# Side-chain swaps in a minibinder for SecB 2

The target is protein-export protein SecB 2 from Francisella tularensis subsp. holarctica.

Target sequence: MQNNEIQPSFLIQKVYTKDVSFETINSPACFKEQWNPSSDFNIDINTTKINDENFELDLTITVTTKNNETNAYIAEVTQSGIFTITSMSEEQIDSVLNTYCANTLFPYAKRIIDSSIIKGGFLPLNLAPINFDAIYLQKKSSPKREH

Its site combines strand residues such as F10 and I12, a helical stretch from E91 to R111, and a segment from P129 to S141.

The starting minibinder has 91 residues: QNNNDADTLSRKGLFTDKEIAAILKGLLQALLQQEDKDIAEDILEQYMIGLKAEGVSDENAEKFKSVIKKISEKFGSQEMYEKLVKELFAQ

Here is the predicted structure of the unmutated complex.
Amino acid sequence: MQNNEIQPSFLIQKVYTKDVSFETINSPACFKEQWNPSSDFNIDINTTKINDENFELDLTITVTTKNNETNAYIAEVTQSGIFTITSMSEEQIDSVLNTYCANTLFPYAKRIIDSSIIKGGFLPLNLAPINFDAIYLQKKSSPKREH
Amino acid sequence: QNNNDADTLSRKGLFTDKEIAAILKGLLQALLQQEDKDIAEDILEQYMIGLKAEGVSDENAEKFKSVIKKISEKFGSQEMYEKLVKELFAQ
């Protein structure tokens, strides 16, 4: 057994939905109108250090959809995961959480959002893939200047 | 910023090959446990974006995707995975 060498490790310990909310705003009246939707998306990532090796990531996606000028529904999911990350630097861990871990959680959040929308009587959105690497790099280049 | 800020480009070269291999092994374990093939496919697609940020070519990312799908469907092997991981970072 290779106990004497320090090897990096990445484990997805648990994936779970922390919170789901879905509300229709103008049903049933909305169903009598021609469907001409527009959607606004918000993505928020929060990380929590559980201990030296284990981290929780919360991926919150909020969707607000209007039919013309009137709100039709709002859907919000916080999809979470617990990840073990060892033998990596703090900079590497922060990158893994904000990119690879978010990549792990997004498909689950996408499915729950669409399932909620379908149950509300609307067409699913089928969110396009998200470039979490671009989001992370933008975040690092901007807010680092404050304390 | 200055020199096109190292932080903007630092994702490439931030990890060693062993670190990337560990991340991909964790992905494979998650995919083996995933019953929903559409979710598994979407997870794999999201990880391809991360591999490209590490400098992996589109061609090699597609090869990785193909091998991981074979292994998750019980038609691939650990040897195929190990060979593929080495190839992802060759040249």

Each step is made on, and compared with, the baseline, meaning the best design so far. All structures and outcomes here come from computation, not from measurement. Swaps are always in the binder, and target residues are marked as such.

## 1. G50S and E54D

What do G50S and E54D do in helix 2?

Result: The pair ranks worse. S50 hydrogen-bonds to target N103 and D133, but D54 sits near that same aspartate. Repulsion may outweigh the new bonds.

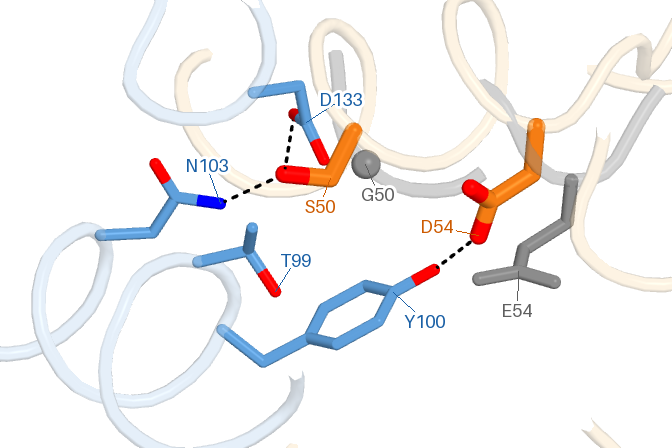
G50S and E54D (old side chains gray, new orange) with target T99, Y100, N103 and D133 (blue). Here and below, any dashes link polar atoms that lie close in one sampled model; a bond that most other predictions lack is treated as absent in the text.

## 2. D5S, E19I, E79D and E87R

How do D5S, E19I, E79D and E87R fare together?

Result: They rank about the same and are set aside. In helix 1, I19 trades a hydrogen bond to target Q92 for packing. The other three make little or no target contact.

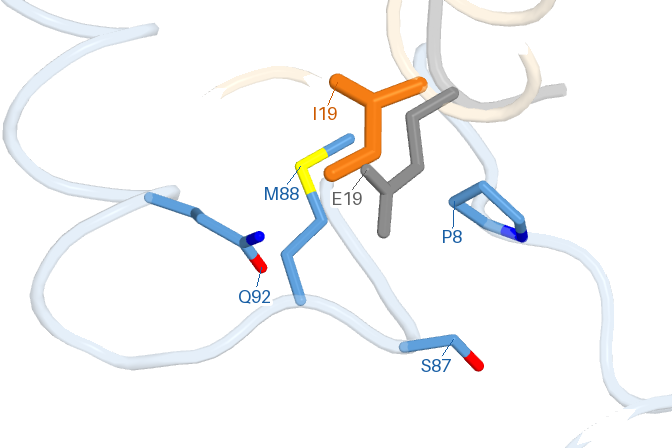
E19I with target P8, S87, M88 and Q92.

## 3. K18V and D36W

What follows from K18V in helix 1 and D36W in the next loop?

Result: This variant is predicted to bind worse. V18 still touches target P8. W36 reaches target I12, V15, T104 and Y108, perhaps too little compensation for losing the salt bridge to target R111.

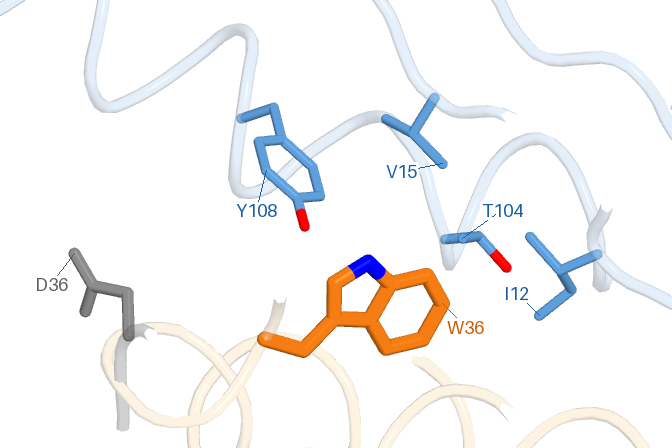
D36W with target I12, V15, T104 and Y108, the old binder overlaid on the new pose.

## 4. E54D

What does E54D do alone?

Result: It is computed to be neutral and is not kept. The shorter acid still hydrogen-bonds to target Y100, so step 1's setback seems to involve G50S or the pairing.

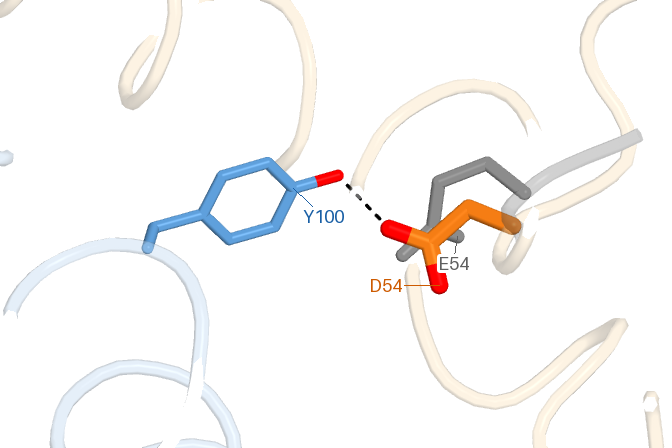
E54D beside target Y100.

## 5. F15T, I43F, Q46F and Y47F

What if loop swap F15T joins I43F, Q46F and Y47F in helix 2?

Result: The ranking barely moves, and the baseline stays. T15 only grazes the target, and hydrogen bonds from positions 46 and 47 disappear. Aromatic packing, including F46 against target F106 and P107, may compensate.

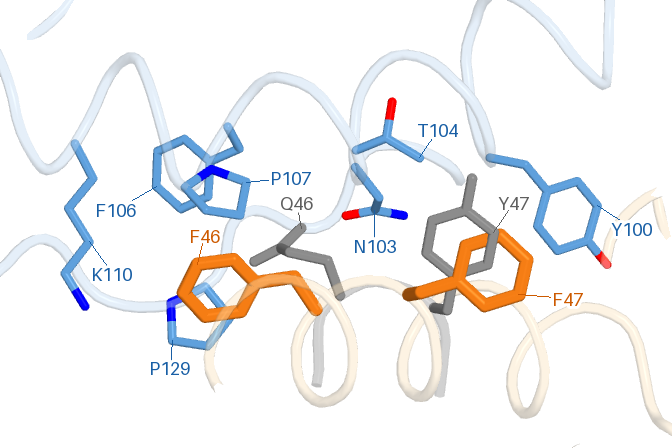
Q46F and Y47F with target Y100, N103, T104, F106, P107, K110 and P129.

## 6. F15L and E54D

How does F15L combine with E54D?

Result: The pair ranks better and becomes the baseline. L15 keeps contact with target Q92 and V96, while D54 adds packing against target Y100 and binder I23 reaches target V96. Since E54D alone is neutral, leucine probably matters, by itself or in partnership.

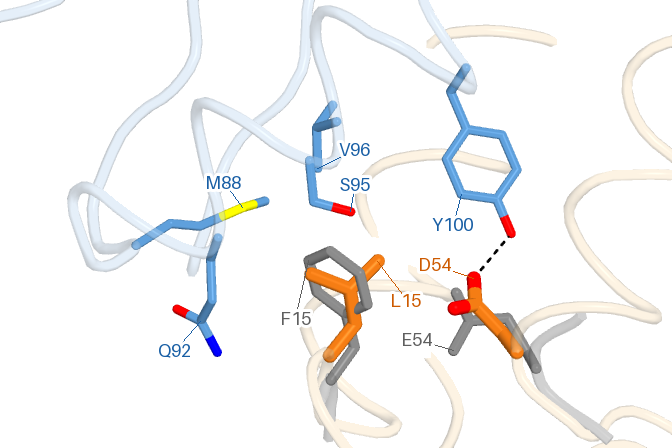
F15L and E54D with target M88, Q92, S95, V96 and Y100.

## 7. A30H

What comes of enlarging a helix 1 side chain with A30H?

Result: It is predicted to be tolerated, without gain, and is not kept. Histidine retains contact with target I12 and hydrogen-bonds to target Y108, while binder D42 loses its salt bridge to target K110.

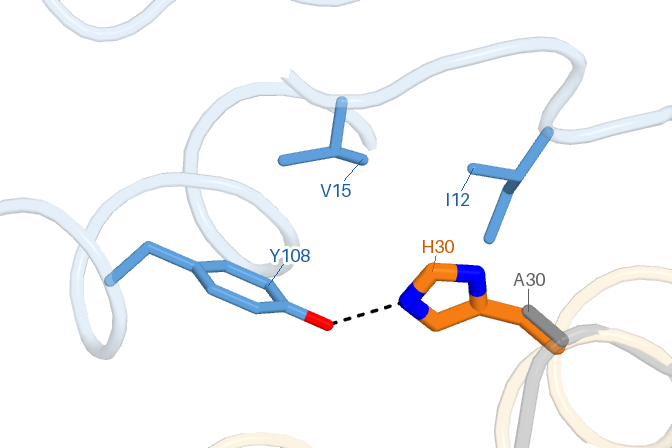
A30H with target I12, V15 and Y108.

## 8. I23Y and I43R

What happens when I23Y and I43R replace two helical isoleucines?

Result: The design ranks far worse. Y23 loses target V96, and R43 brings charge against target P107 and Y108. Binder Y47 also loses its contacts with target Y100. Bulk, charge or both could be responsible.

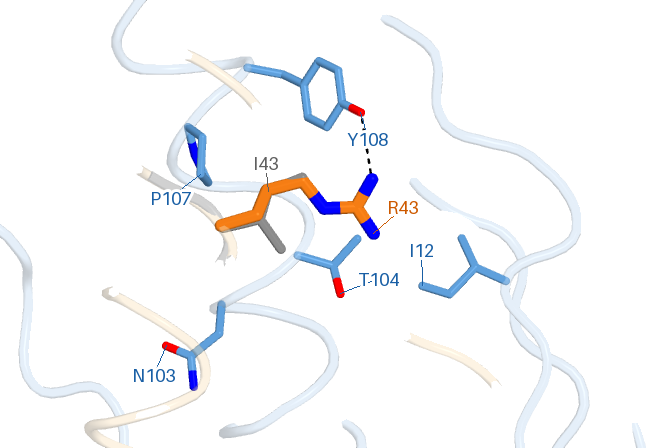
I43R with target I12, N103, T104, P107 and Y108.

## 9. D7G and A30F

Where do D7G and A30F leave the design?

Result: It ranks about level, so the baseline stands. Loop position 7 has no steady target contact either way. F30 adds target V15 and Y108 to its contacts, without evident benefit.

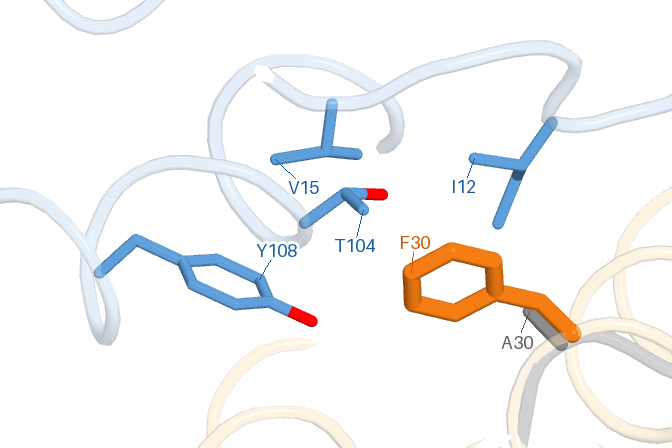
A30F with target I12, V15, T104 and Y108.

## 10. I23K

What is the effect of I23K in helix 1?

Result: It is predicted to be severely damaging. Isoleucine nestles against target F10, V96 and Y100, whereas lysine loses the first of these. A charge probably suits this hydrophobic patch poorly.

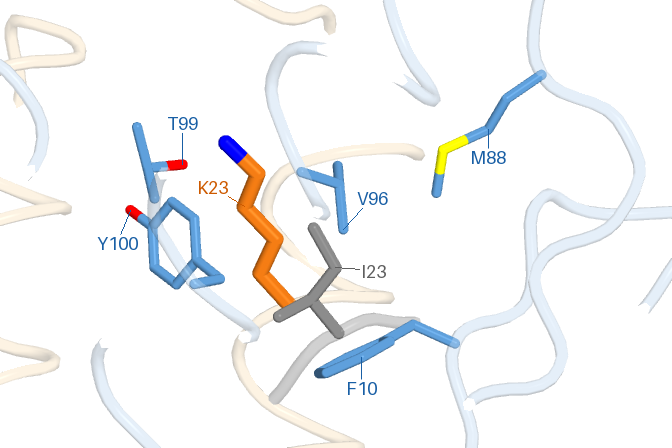
I23K with target F10, M88, V96, T99 and Y100.

## 11. I23M, G26Y, D36Y and I39Q

How does the design respond to I23M, G26Y, D36Y and I39Q?

Result: It is predicted to bind far worse. The binder cannot be placed reliably, so contacts offer no explanation. G26 lies near target F10 and I12 in the baseline, making crowding by tyrosine one possibility.

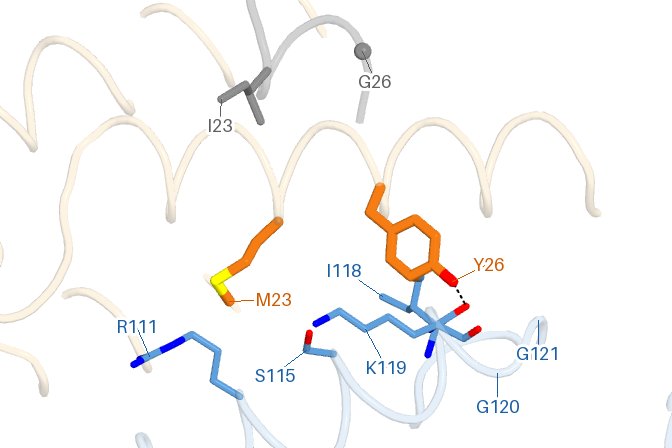
G26Y and I23M with target R111, S115, I118, K119, G120 and G121, the old binder overlaid on the new pose.

## 12. R11L

What does the loop swap R11L do?

Result: It probably ranks worse. Leucine rests against target D133, Y136 and L137 but cannot reproduce arginine's salt bridge to the aspartate. Binder D54 now lies near that acid, possibly adding repulsion.

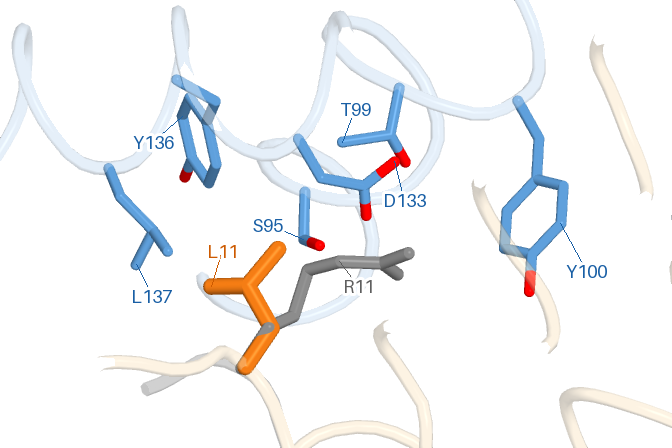
R11L with target S95, T99, Y100, D133, Y136 and L137.

## 13. L51T

How does L51T fare in helix 2?

Result: The swap is computed to be favorable and enters the baseline. Threonine preserves the backbone hydrogen bond to target Y100 and adds packing there, which may explain the gain.

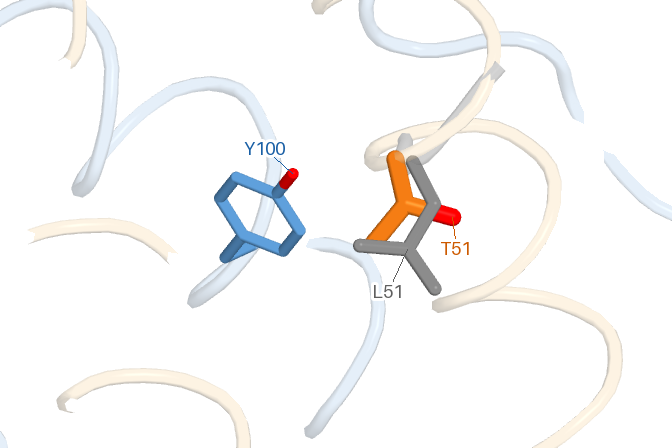
L51T beside target Y100.

## 14. L24I, A30H, G50S and T51L

What if L24I, A30H and G50S accompany the reversal T51L?

Result: The set is computed to be neutral, so T51 stays. I24 has no steady target contact. H30 hydrogen-bonds to target Y108, and S50 to target N103 and D133. Losing binder R11's salt bridge may offset these additions.

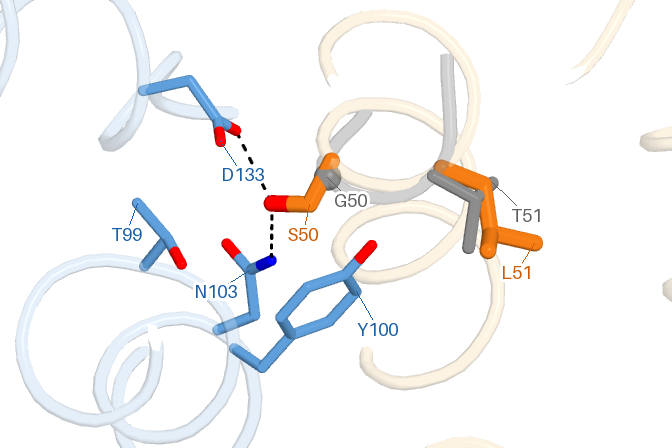
G50S and T51L with target T99, Y100, N103 and D133.

## 15. Y47G

What happens when Y47G removes a helix 2 side chain?

Result: This is expected to hurt greatly. Tyrosine's packing against target Y100, N103 and T104 vanishes along with its hydrogen bonds, and the binder shifts. The ring appears to be an anchor, though glycine may also destabilize the helix.

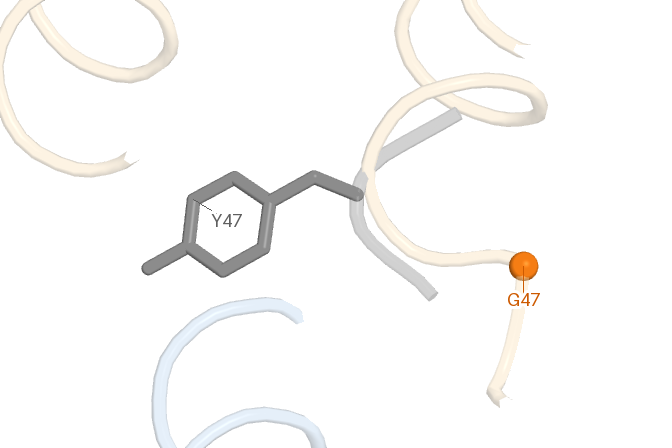
Y47G, the old binder overlaid on the new pose, with no target residue near enough to draw.

## 16. A30H, Q34E, G50S and T51L

How do A30H, G50S and T51L fare with the loop swap Q34E?

Result: The design ranks slightly better, and all four carry forward. H30 and S50 form the same bonds as in step 14, but R11 keeps its salt bridge. E34 retains a hydrogen bond to target Y108 and adds packing. This set differs from step 14 at both 24 and 34, so Q34E cannot take sole credit.

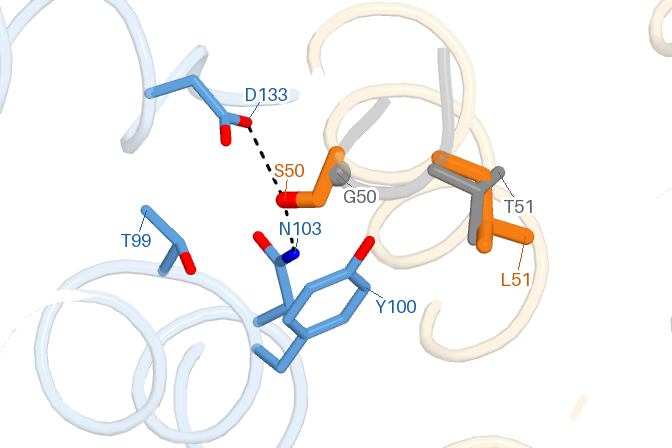
G50S and T51L with target T99, Y100, N103 and D133.

## 17. E19I and E34Q

What comes of pairing E19I with the reversal E34Q?

Result: Together they are computed to be strongly unfavorable. I19 cannot hydrogen-bond to target Q92, Q34 loses packing against target Y108, and binder R11 loses its salt bridge. Both I19 and Q34 are tolerated in step 2, so the cost seems to depend on the surrounding sequence.

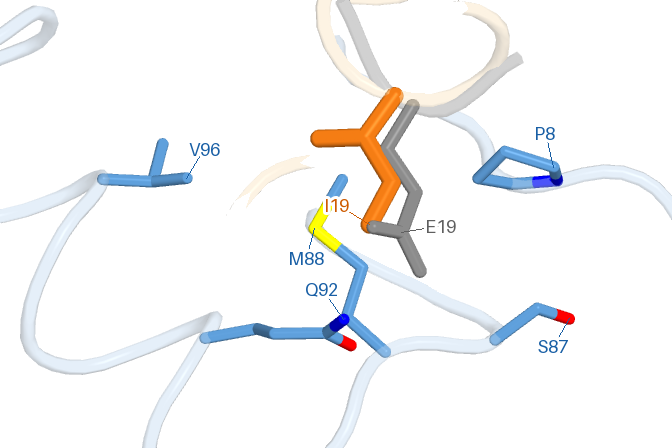
E19I with target P8, S87, M88, Q92 and V96.

## 18. L9A, R11P, L14I and Y47F

What do loop swaps L9A, R11P and L14I do alongside Y47F?

Result: They rank about the same and are not adopted. I14 preserves contacts with target E91 and Q92. F47 keeps tyrosine's packing, suggesting that the ring matters more than the hydroxyl. A9 and P11 lose their hold on the target, and the contacts do not explain why this costs so little.

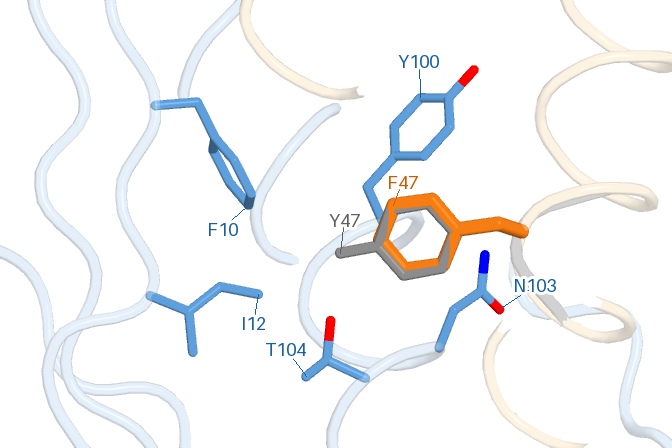
Y47F with target F10, I12, Y100, N103 and T104.

## What this target wants from a binder

The best design comes from step 16 and ranks far better than the start, carrying F15L, A30H, Q34E, G50S and E54D.

Final sequence: QNNNDADTLSRKGLLTDKEIAAILKGLLQHLLQEEDKDIAEDILEQYMISLKADGVSDENAEKFKSVIKKISEKFGSQEMYEKLVKELFAQ

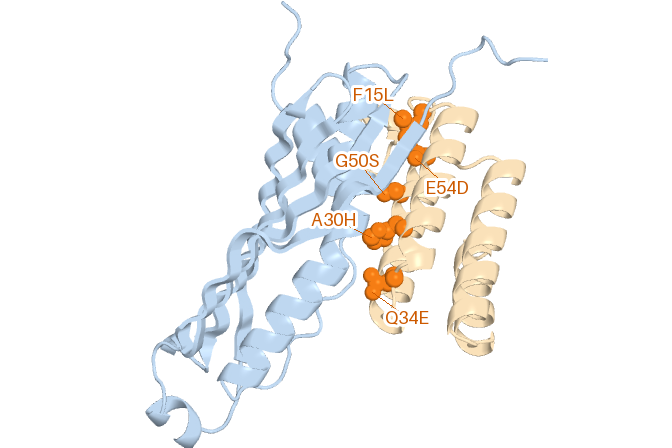
The final complex, target pale blue and binder pale orange, with side chains that differ from the start as orange spheres.

The predictions favor a hydrophobic center around target Y100: leucine at binder position 15, isoleucine at 23 and an aromatic ring at 47. Nonpolar side chains at 39 and 43 appear to suit target P107 and Y108, although neither position is tested alone.

Around this center, the favored design uses polar partners. E19 hydrogen-bonds to target Q92, H30 and E34 to target Y108, S50 to target N103 and D133, and D54 to target Y100. D36 pairs with target R111, and R11 with target D133. These contributions seem to depend on context, and R11 is dispensable in one combination.

The predictions argue most clearly against lysine at 23 and glycine at 47. Combined swaps also suggest caution with tyrosine at 23 or 26, aromatics at 36 and arginine at 43. Extra contacts alone do not ensure better predicted binding.